The target is a GIY-YIG nuclease family protein from Pacificispira spongiicola.

Target sequence: MATMEDVQNIANEYAVRYGNMNMHWSDPWDIQCNFDQTWPNNGRPGCYAIFDHDLELIYIGKTNNLGKRLGDYFKVDPTDPTRKRGVPKIPEAWGAEPNFVLTVALDNAYEAPSLEEYLIEKFQPLGNTIGIKT

Starting binder: LSKKLSDKEVEEALRKKAEELAKEIREESANASSLQIIMNAFVKAADELVKLKREIEAVNGPSEEIYKHLKSAAGLLFKVYKEEQRKWKERNN

Backbone model:
């Protein structure tokens, strides 16, 4: 089971490999209790890691804008009295309900695809591999 | 660990560690100035629980039973996290 620390350590090792790539990590982020807060690293390109309630890693992705991507996934319905953030349309692709996110902002958007691929290869998250038939 | 643990010993080790870590979460949360402090305490505790699971796997080998015991123990930590979050919201209401 991959931890948040494992994801950070592996990404930082990758950054060293490319000659000191800058990694701007967020704090761990509870999706539900922060529904009124700006997403961590909002407006920045980078990668994100999605975890379930047991802190099991379920998905790794990349984006040109971390806050926009996460806000699109986890919209607040203004008519919902609980103000609960939603779950993405494809919850079966992730195989688990998301609860926490970790973001890393990068200086350049073109750095995100290679970091994402490296992390997916190392961790094989369920949400990145569920669609593979064997 | 120099010899394999029984399934009962694995369950007990993970559960007792989770109970110890739950106490640490409560202690760090008692005077927390923010929900982020409580979240960080939970993440730290979960990381330590996985570290113990890896120590067991280094001796026993990985198994579905060890994984199930880890998930049960992690569930205890999540319950404590949610309770401390609820308490924080009540005192900062």

All structures and binding outcomes here are computer predictions, not measurements.

Problem: The starting binder is the first baseline, the design to beat. How does it respond to L70V and F78I, both in helix 3?

Solution: Predicted affinity decreases, so neither substitution is kept. V70 only grazes target M1, which L70 packed against. I78 lies against target D54 but gives up the phenylalanine's contacts with target H53 and F100. The shorter, branched isoleucine may fit this site less well.

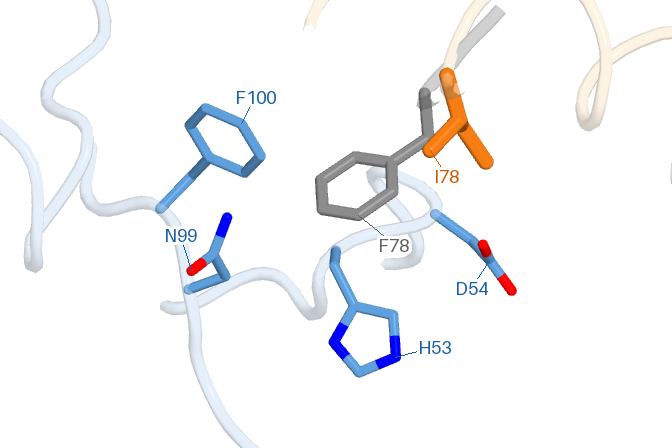
F78I near target H53, D54 and F100, with the old side chain gray, the new one orange and target residues blue. Throughout, dashed lines are the polar contacts of just the one model drawn; the text goes by what most predictions agree on, which may be fewer bonds.

Problem: What follows from D47E in helix 2 and F78R in helix 3?

Solution: The pair is predicted to strengthen binding greatly and becomes the baseline. One methylene longer than aspartate, E47 keeps its contact with target T3, packs against target E5 and hydrogen bonds to the backbone of target M4 and E5, despite the nearby like charge. R78 stays against target H53 and trades target F100 for a salt bridge with target D54. Binder K51 also gains a salt bridge to target E5. Both reach and complementary charge plausibly help, though their shares cannot be separated.

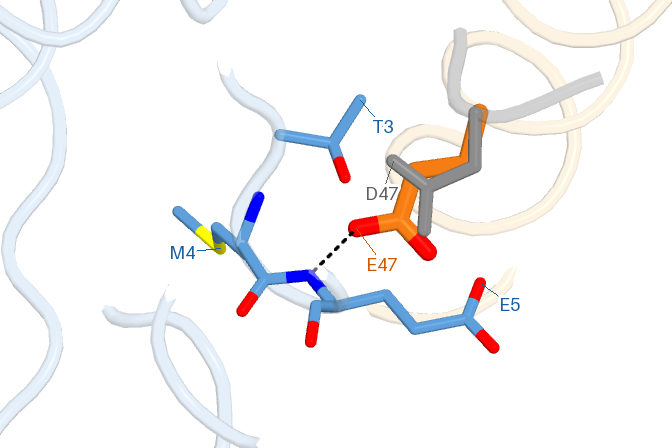
D47E beside target T3, M4 and E5.

Problem: How does the new baseline fare with V43I and E47D in helix 2?

Solution: Predicted affinity decreases sharply, and both are discarded. I43 touches the same target residues as valine: M4, P28 and L55. D47 loses the backbone hydrogen bonds to target M4 and E5, a likely cost, although the extra bulk of isoleucine could also matter.

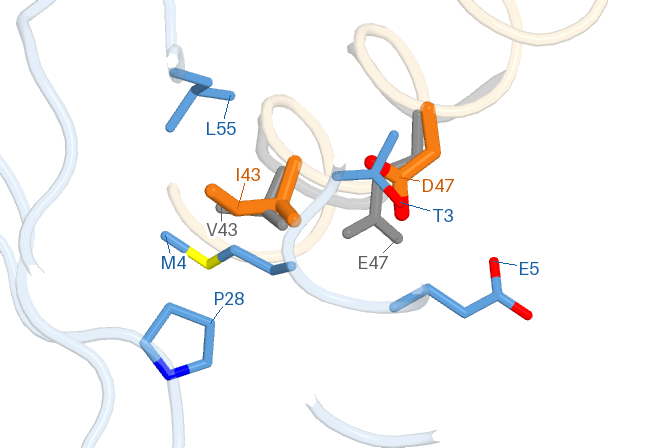
E47D and V43I with target T3, M4, E5, P28 and L55.

Problem: Suppose helix 2 receives two aromatics, Q36F and R54W. What happens?

Solution: They are predicted to weaken binding greatly, and the baseline stands. Q36 had hydrogen bonded to the backbone of target P28, while R54 bonded to the backbone of target M1 and paired with target D6. Phenylalanine has no polar group and tryptophan no charge, which may explain the result, but the variant cannot be placed reliably.

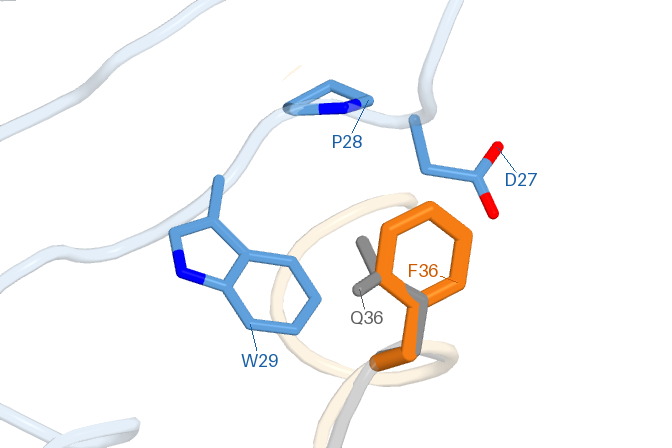
Q36F laid onto the earlier pose, near target D27, P28 and W29.

Problem: What do R78Y and K82R in helix 3 do?

Solution: Predicted affinity decreases steeply, so the baseline stays. Y78 packs against target H53 and F100 and hydrogen bonds to target N99. R82 forms a salt bridge with target D30, where lysine made only glancing contacts. These additions apparently cannot replace the salt bridge between binder R78 and target D54.

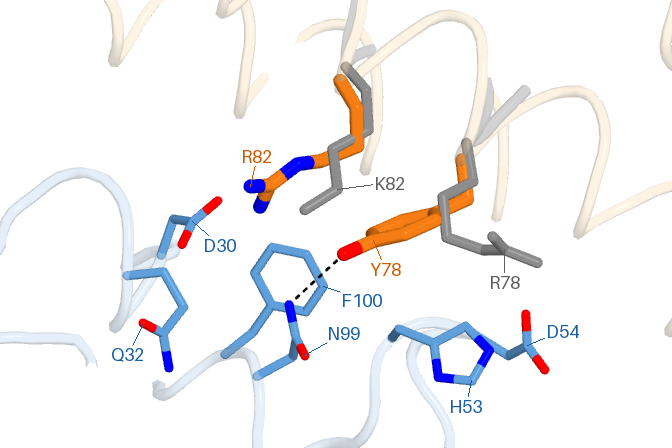
R78Y and K82R among target D30, H53, D54, N99 and F100.

Problem: What is the effect of A22E in helix 1 with K53Y in helix 2?

Solution: Predicted affinity is essentially unchanged, and the pair is not adopted. Binder position 22 has no steady target contact either way, and Y53 gives up only a faint touch on target M1. Both positions seem peripheral.

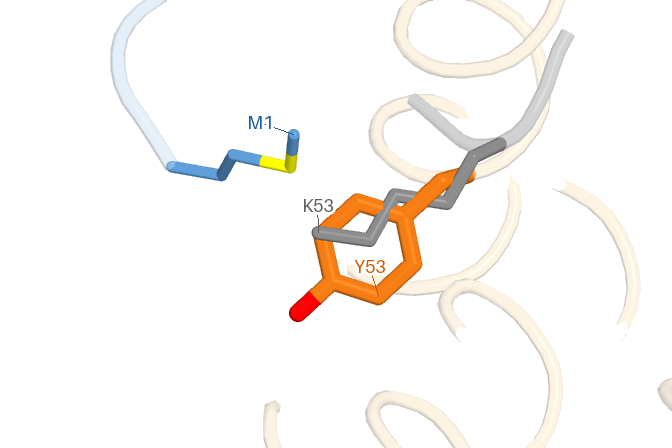
K53Y near target M1.

Problem: This round preserves charges, with E47D in helix 2 and K71R in helix 3. What results?

Solution: The pair is predicted to weaken binding and is dropped. R71 keeps lysine's salt bridges to target D54 and E56 and adds one to target D52. D47, however, again lacks the bonds to the backbone of target M4 and E5, suggesting that glutamate's reach matters more than the added bridge.

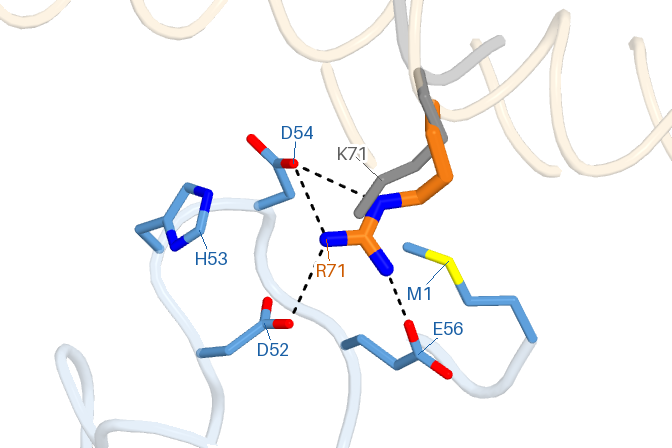
K71R beside target D52, D54 and E56.

Problem: How do F42I in helix 2 and Q85M in helix 3 fare?

Solution: Predicted affinity decreases greatly, and neither is kept. In the baseline, F42 rests against target L55 and F100, and Q85 hydrogen bonds to target D30. The variant's placement is uncertain, but losing either the broad ring or the polar amide could be responsible.

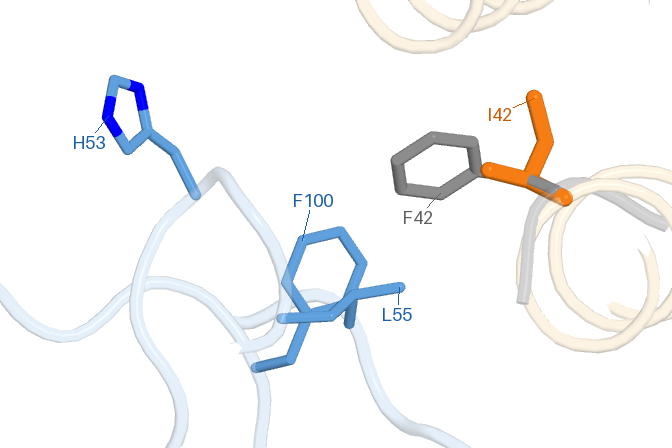
F42I superimposed on the earlier pose, with target H53, L55 and F100.

Problem: What about Q36L in helix 2 and Y67R in helix 3?

Solution: These are predicted to weaken binding severely, leaving the baseline in place. Q36 had contacted target D27 and P28, and Y67 had packed against and hydrogen bonded to target E56. Leucine cannot reproduce glutamine's hydrogen bond, a possible cause. Arginine might seem suited to an acidic neighbor, but no dependable complex emerges to show such a pairing.

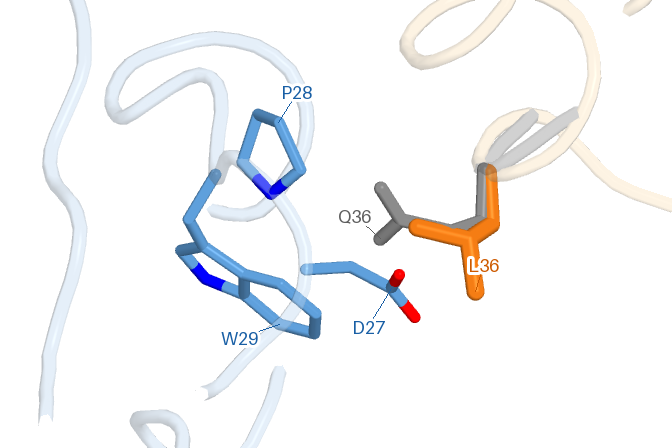
Q36L near target D27, P28 and W29.

Problem: N40Q and F42W enlarge two helix 2 side chains. How does the design respond?

Solution: Predicted affinity decreases markedly, and both are set aside. Q40 turns a faint contact with target D27 into a hydrogen bond, and W42 still lies against target L55 and F100. Yet binder R78 loses its salt bridge to target D54, perhaps because the larger indole disturbs the neighboring fit.

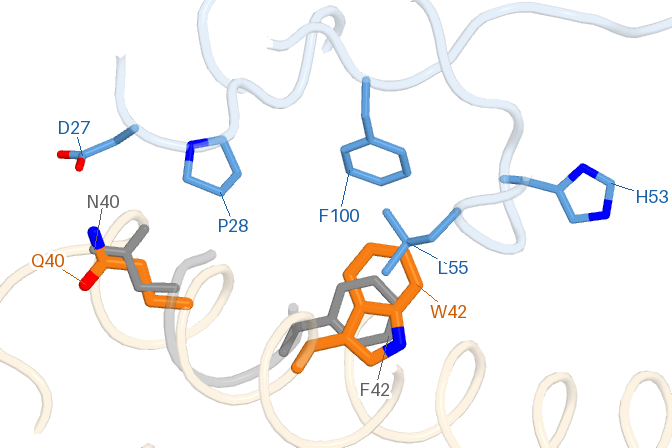
F42W and N40Q with target D27, P28, L55 and F100.

Problem: What comes of M39Q in helix 2 together with Y81I in helix 3?

Solution: The combination is predicted to weaken binding greatly and is rejected. M39 had packed against target D30 and C33, while Y81 hydrogen bonded to target D30 and touched target F100. The new contacts cannot be assigned with confidence, but glutamine is more polar than methionine, and isoleucine lacks tyrosine's reach and hydroxyl. Either could undermine this patch.

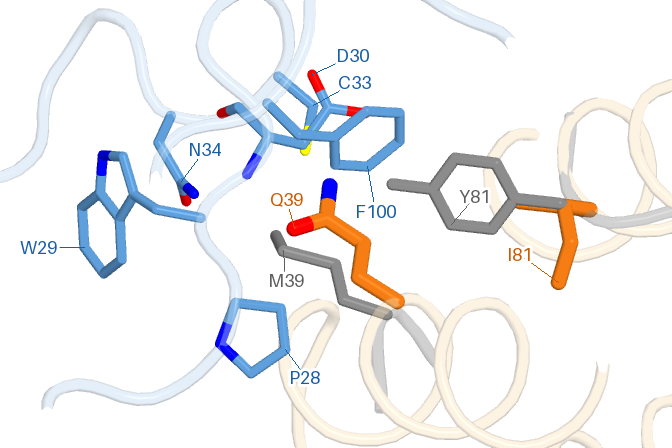
M39Q and Y81I laid onto the earlier pose, near target D30, C33 and F100.

Problem: How does the baseline take F42M in helix 2 and K89E in helix 3?

Solution: Predicted affinity decreases sharply, so neither carries forward. No reliable bound arrangement is found. Flexible methionine may be a poor replacement for the ring against target L55 and F100. K89 only brushed target C33, but reversing its charge could be unfavorable near an acidic surface.

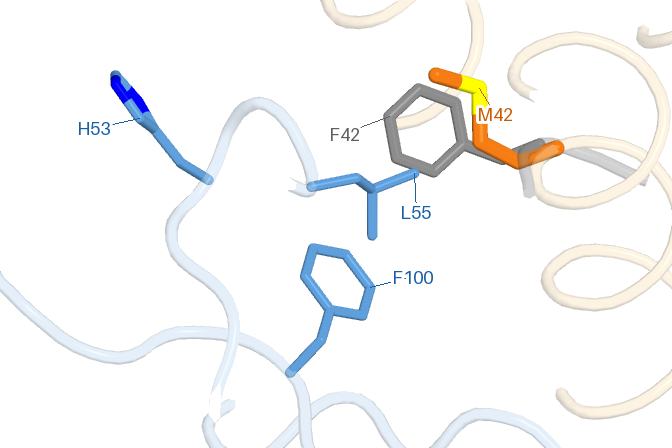
F42M overlaid on the earlier pose, beside target H53, L55 and F100.

Problem: What happens with V43P in helix 2 and L70N in helix 3?

Solution: They are predicted to weaken binding, and the baseline holds. P43 retains valine's contacts with target M4, P28 and L55, N70 scarcely reaches target M1, and binder R78 loses its bridge to target D54. Proline lacks the backbone NH that a helix uses, so it may distort the binding surface.

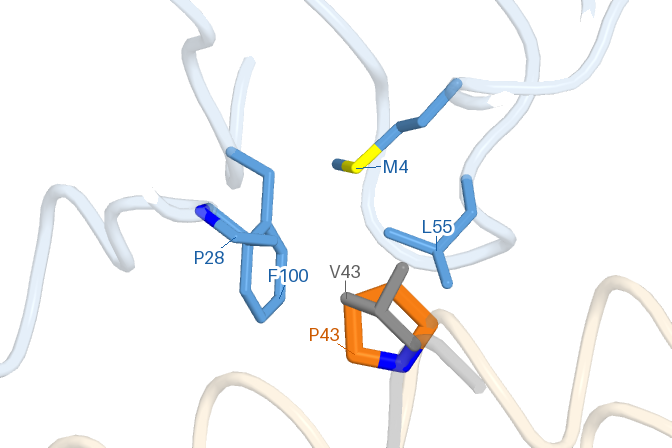
V43P among target M4, P28 and L55.

Problem: What is the outcome of F42L and E47K in helix 2?

Solution: Predicted affinity decreases greatly, and the pair is discarded. Leucine removes the ring that met target L55 and F100, and lysine removes the carboxylate that bonded to the backbone of target M4 and E5. Either loss may count, but the modelled complex is too uncertain to say more.

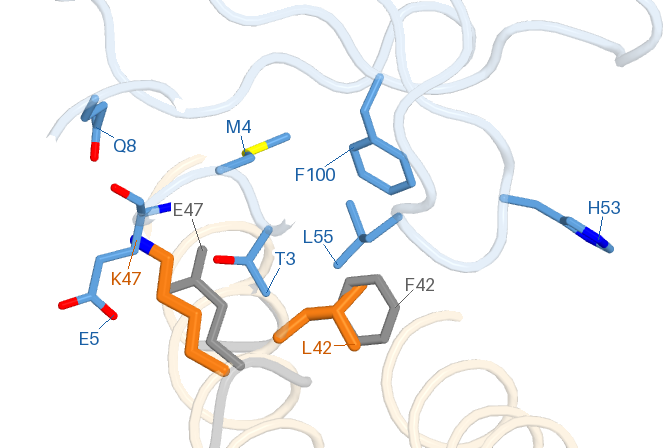
E47K and F42L laid onto the earlier pose, with target M4, E5, L55 and F100.

Problem: What if E47K is instead paired with V50R, also in helix 2?

Solution: This too is predicted to weaken binding greatly and is not kept. K47 forms a salt bridge with target E5, while R50 stays on target T3, leaves target M1 and bonds to the backbone of target D54. But the binder shifts, losing the backbone hydrogen bonds made by its E47 and R54 and the bridge from its K51 to target E5. The new pairings seem to cost more than they return.

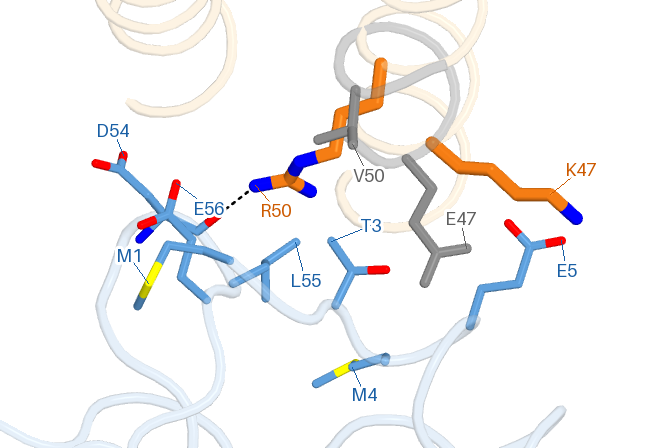
E47K and V50R near target M1, T3, E5 and D54.

Problem: How do F42Y and A46K, a turn apart in helix 2, fare?

Solution: Predicted affinity increases, and this design becomes the baseline. Y42 keeps the ring against target L55 and F100 and adds a hydrogen bond to the backbone of target H53. Where alanine hardly reached target L55, K46 packs against it and bonds to the backbone of target D54. Binder M39 also regains target F100, although binder E47 loses its bond to target M4. Either substitution or both may help, by adding backbone bonds without sacrificing packing.

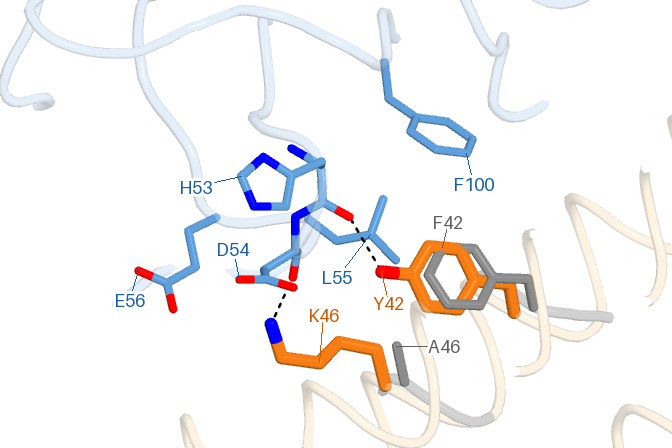
F42Y and A46K beside target H53, D54, L55 and F100.

Problem: With binder K46 in place, what do Y42F and E47K in helix 2 do?

Solution: They are predicted to weaken binding, so Y42 and E47 remain. F42 preserves the packing but cannot bond to the backbone of target H53. K47 pairs with target E5 but gives up the bond to its backbone and the contact with target T3. Charge matching apparently fails to offset these combined losses.

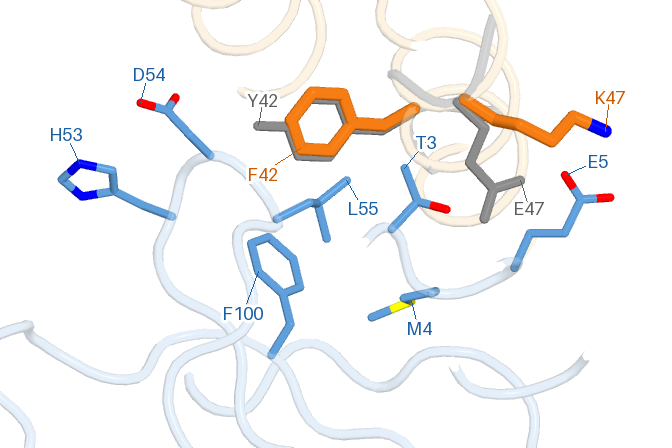
Y42F and E47K with target T3, E5, H53, L55 and F100.

Problem: What results from N40Y and R54W in helix 2?

Solution: Predicted affinity decreases steeply, and the baseline is retained. Y40 packs against target D27 and P28, which asparagine only skimmed, and hydrogen bonds to the former. W54 rests on target D6 but loses arginine's salt bridge there and its bond to the backbone of target M1. Both rounds containing R54W fare poorly, which implicates it without isolating it.

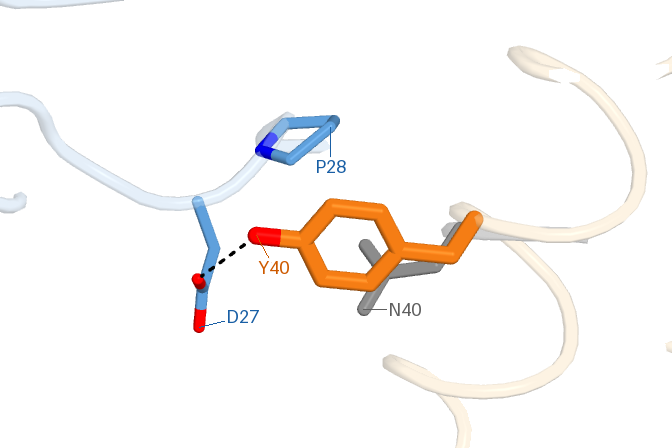
N40Y beside target D27 and P28.

Problem: How does the design respond to K53Q in helix 2 and L70A in helix 3?

Solution: Predicted affinity stays about level, and the baseline is unchanged. Neither new side chain touches the target steadily, so leucine's packing against target M1 disappears. Binder Y67 loses its contacts with target M1 and E56, while binder K46 gains a salt bridge to target E56. The lost contacts may be dispensable here, or the new bridge may compensate.

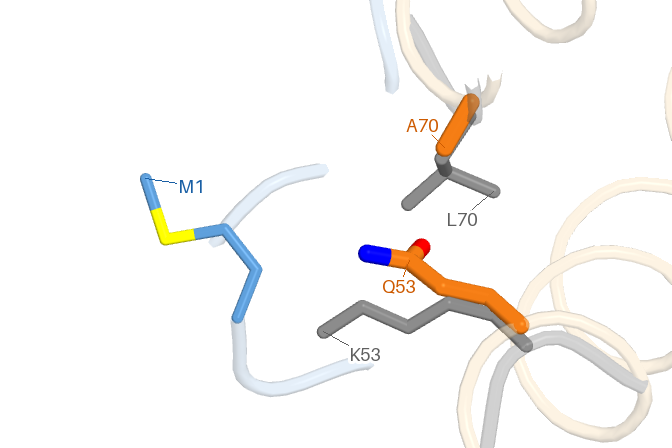
L70A and K53Q near target M1.

The best design overall carries F42Y, A46K, D47E and F78R. It is predicted to bind far more strongly than the starting binder, with a confidently modelled interface.

Final binder: LSKKLSDKEVEEALRKKAEELAKEIREESANASSLQIIMNAYVKAKEELVKLKREIEAVNGPSEEIYKHLKSAAGLLRKVYKEEQRKWKERNN

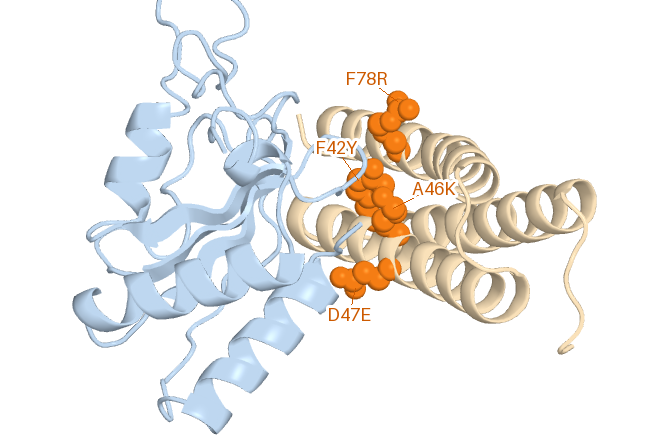
The final complex, with the target pale blue, the binder pale orange and side chains that differ from the start as orange spheres.

The predictions favor a binder whose helices 2 and 3 cover the target's nonpolar M4, P28, L55 and F100 and bond to the surrounding backbone and acidic groups. Because substitutions came in pairs, each position's preference is an inference. At the center, the favored binder has tyrosine at 42 for packing plus a backbone bond, valine at 43, methionine at 39 and lysine at 46. Glutamate at 47 reaches the backbone of target E5, and arginines at 54 and 78 pair with target D6 and D54, respectively. Binder K51 and K71 add salt bridges, while Q36, Y81 and Q85 supply hydrogen bonds.

The predictions disfavor aliphatic residues or tryptophan at binder position 42, aspartate or lysine at 47, nonpolar residues at 36, and aromatics in place of either arginine. Binder positions 22 and 53 appear tolerant. Above all, they favor adding contacts while preserving the main polar anchors, since a new salt bridge often fails to make up for a lost one or for a lost backbone bond.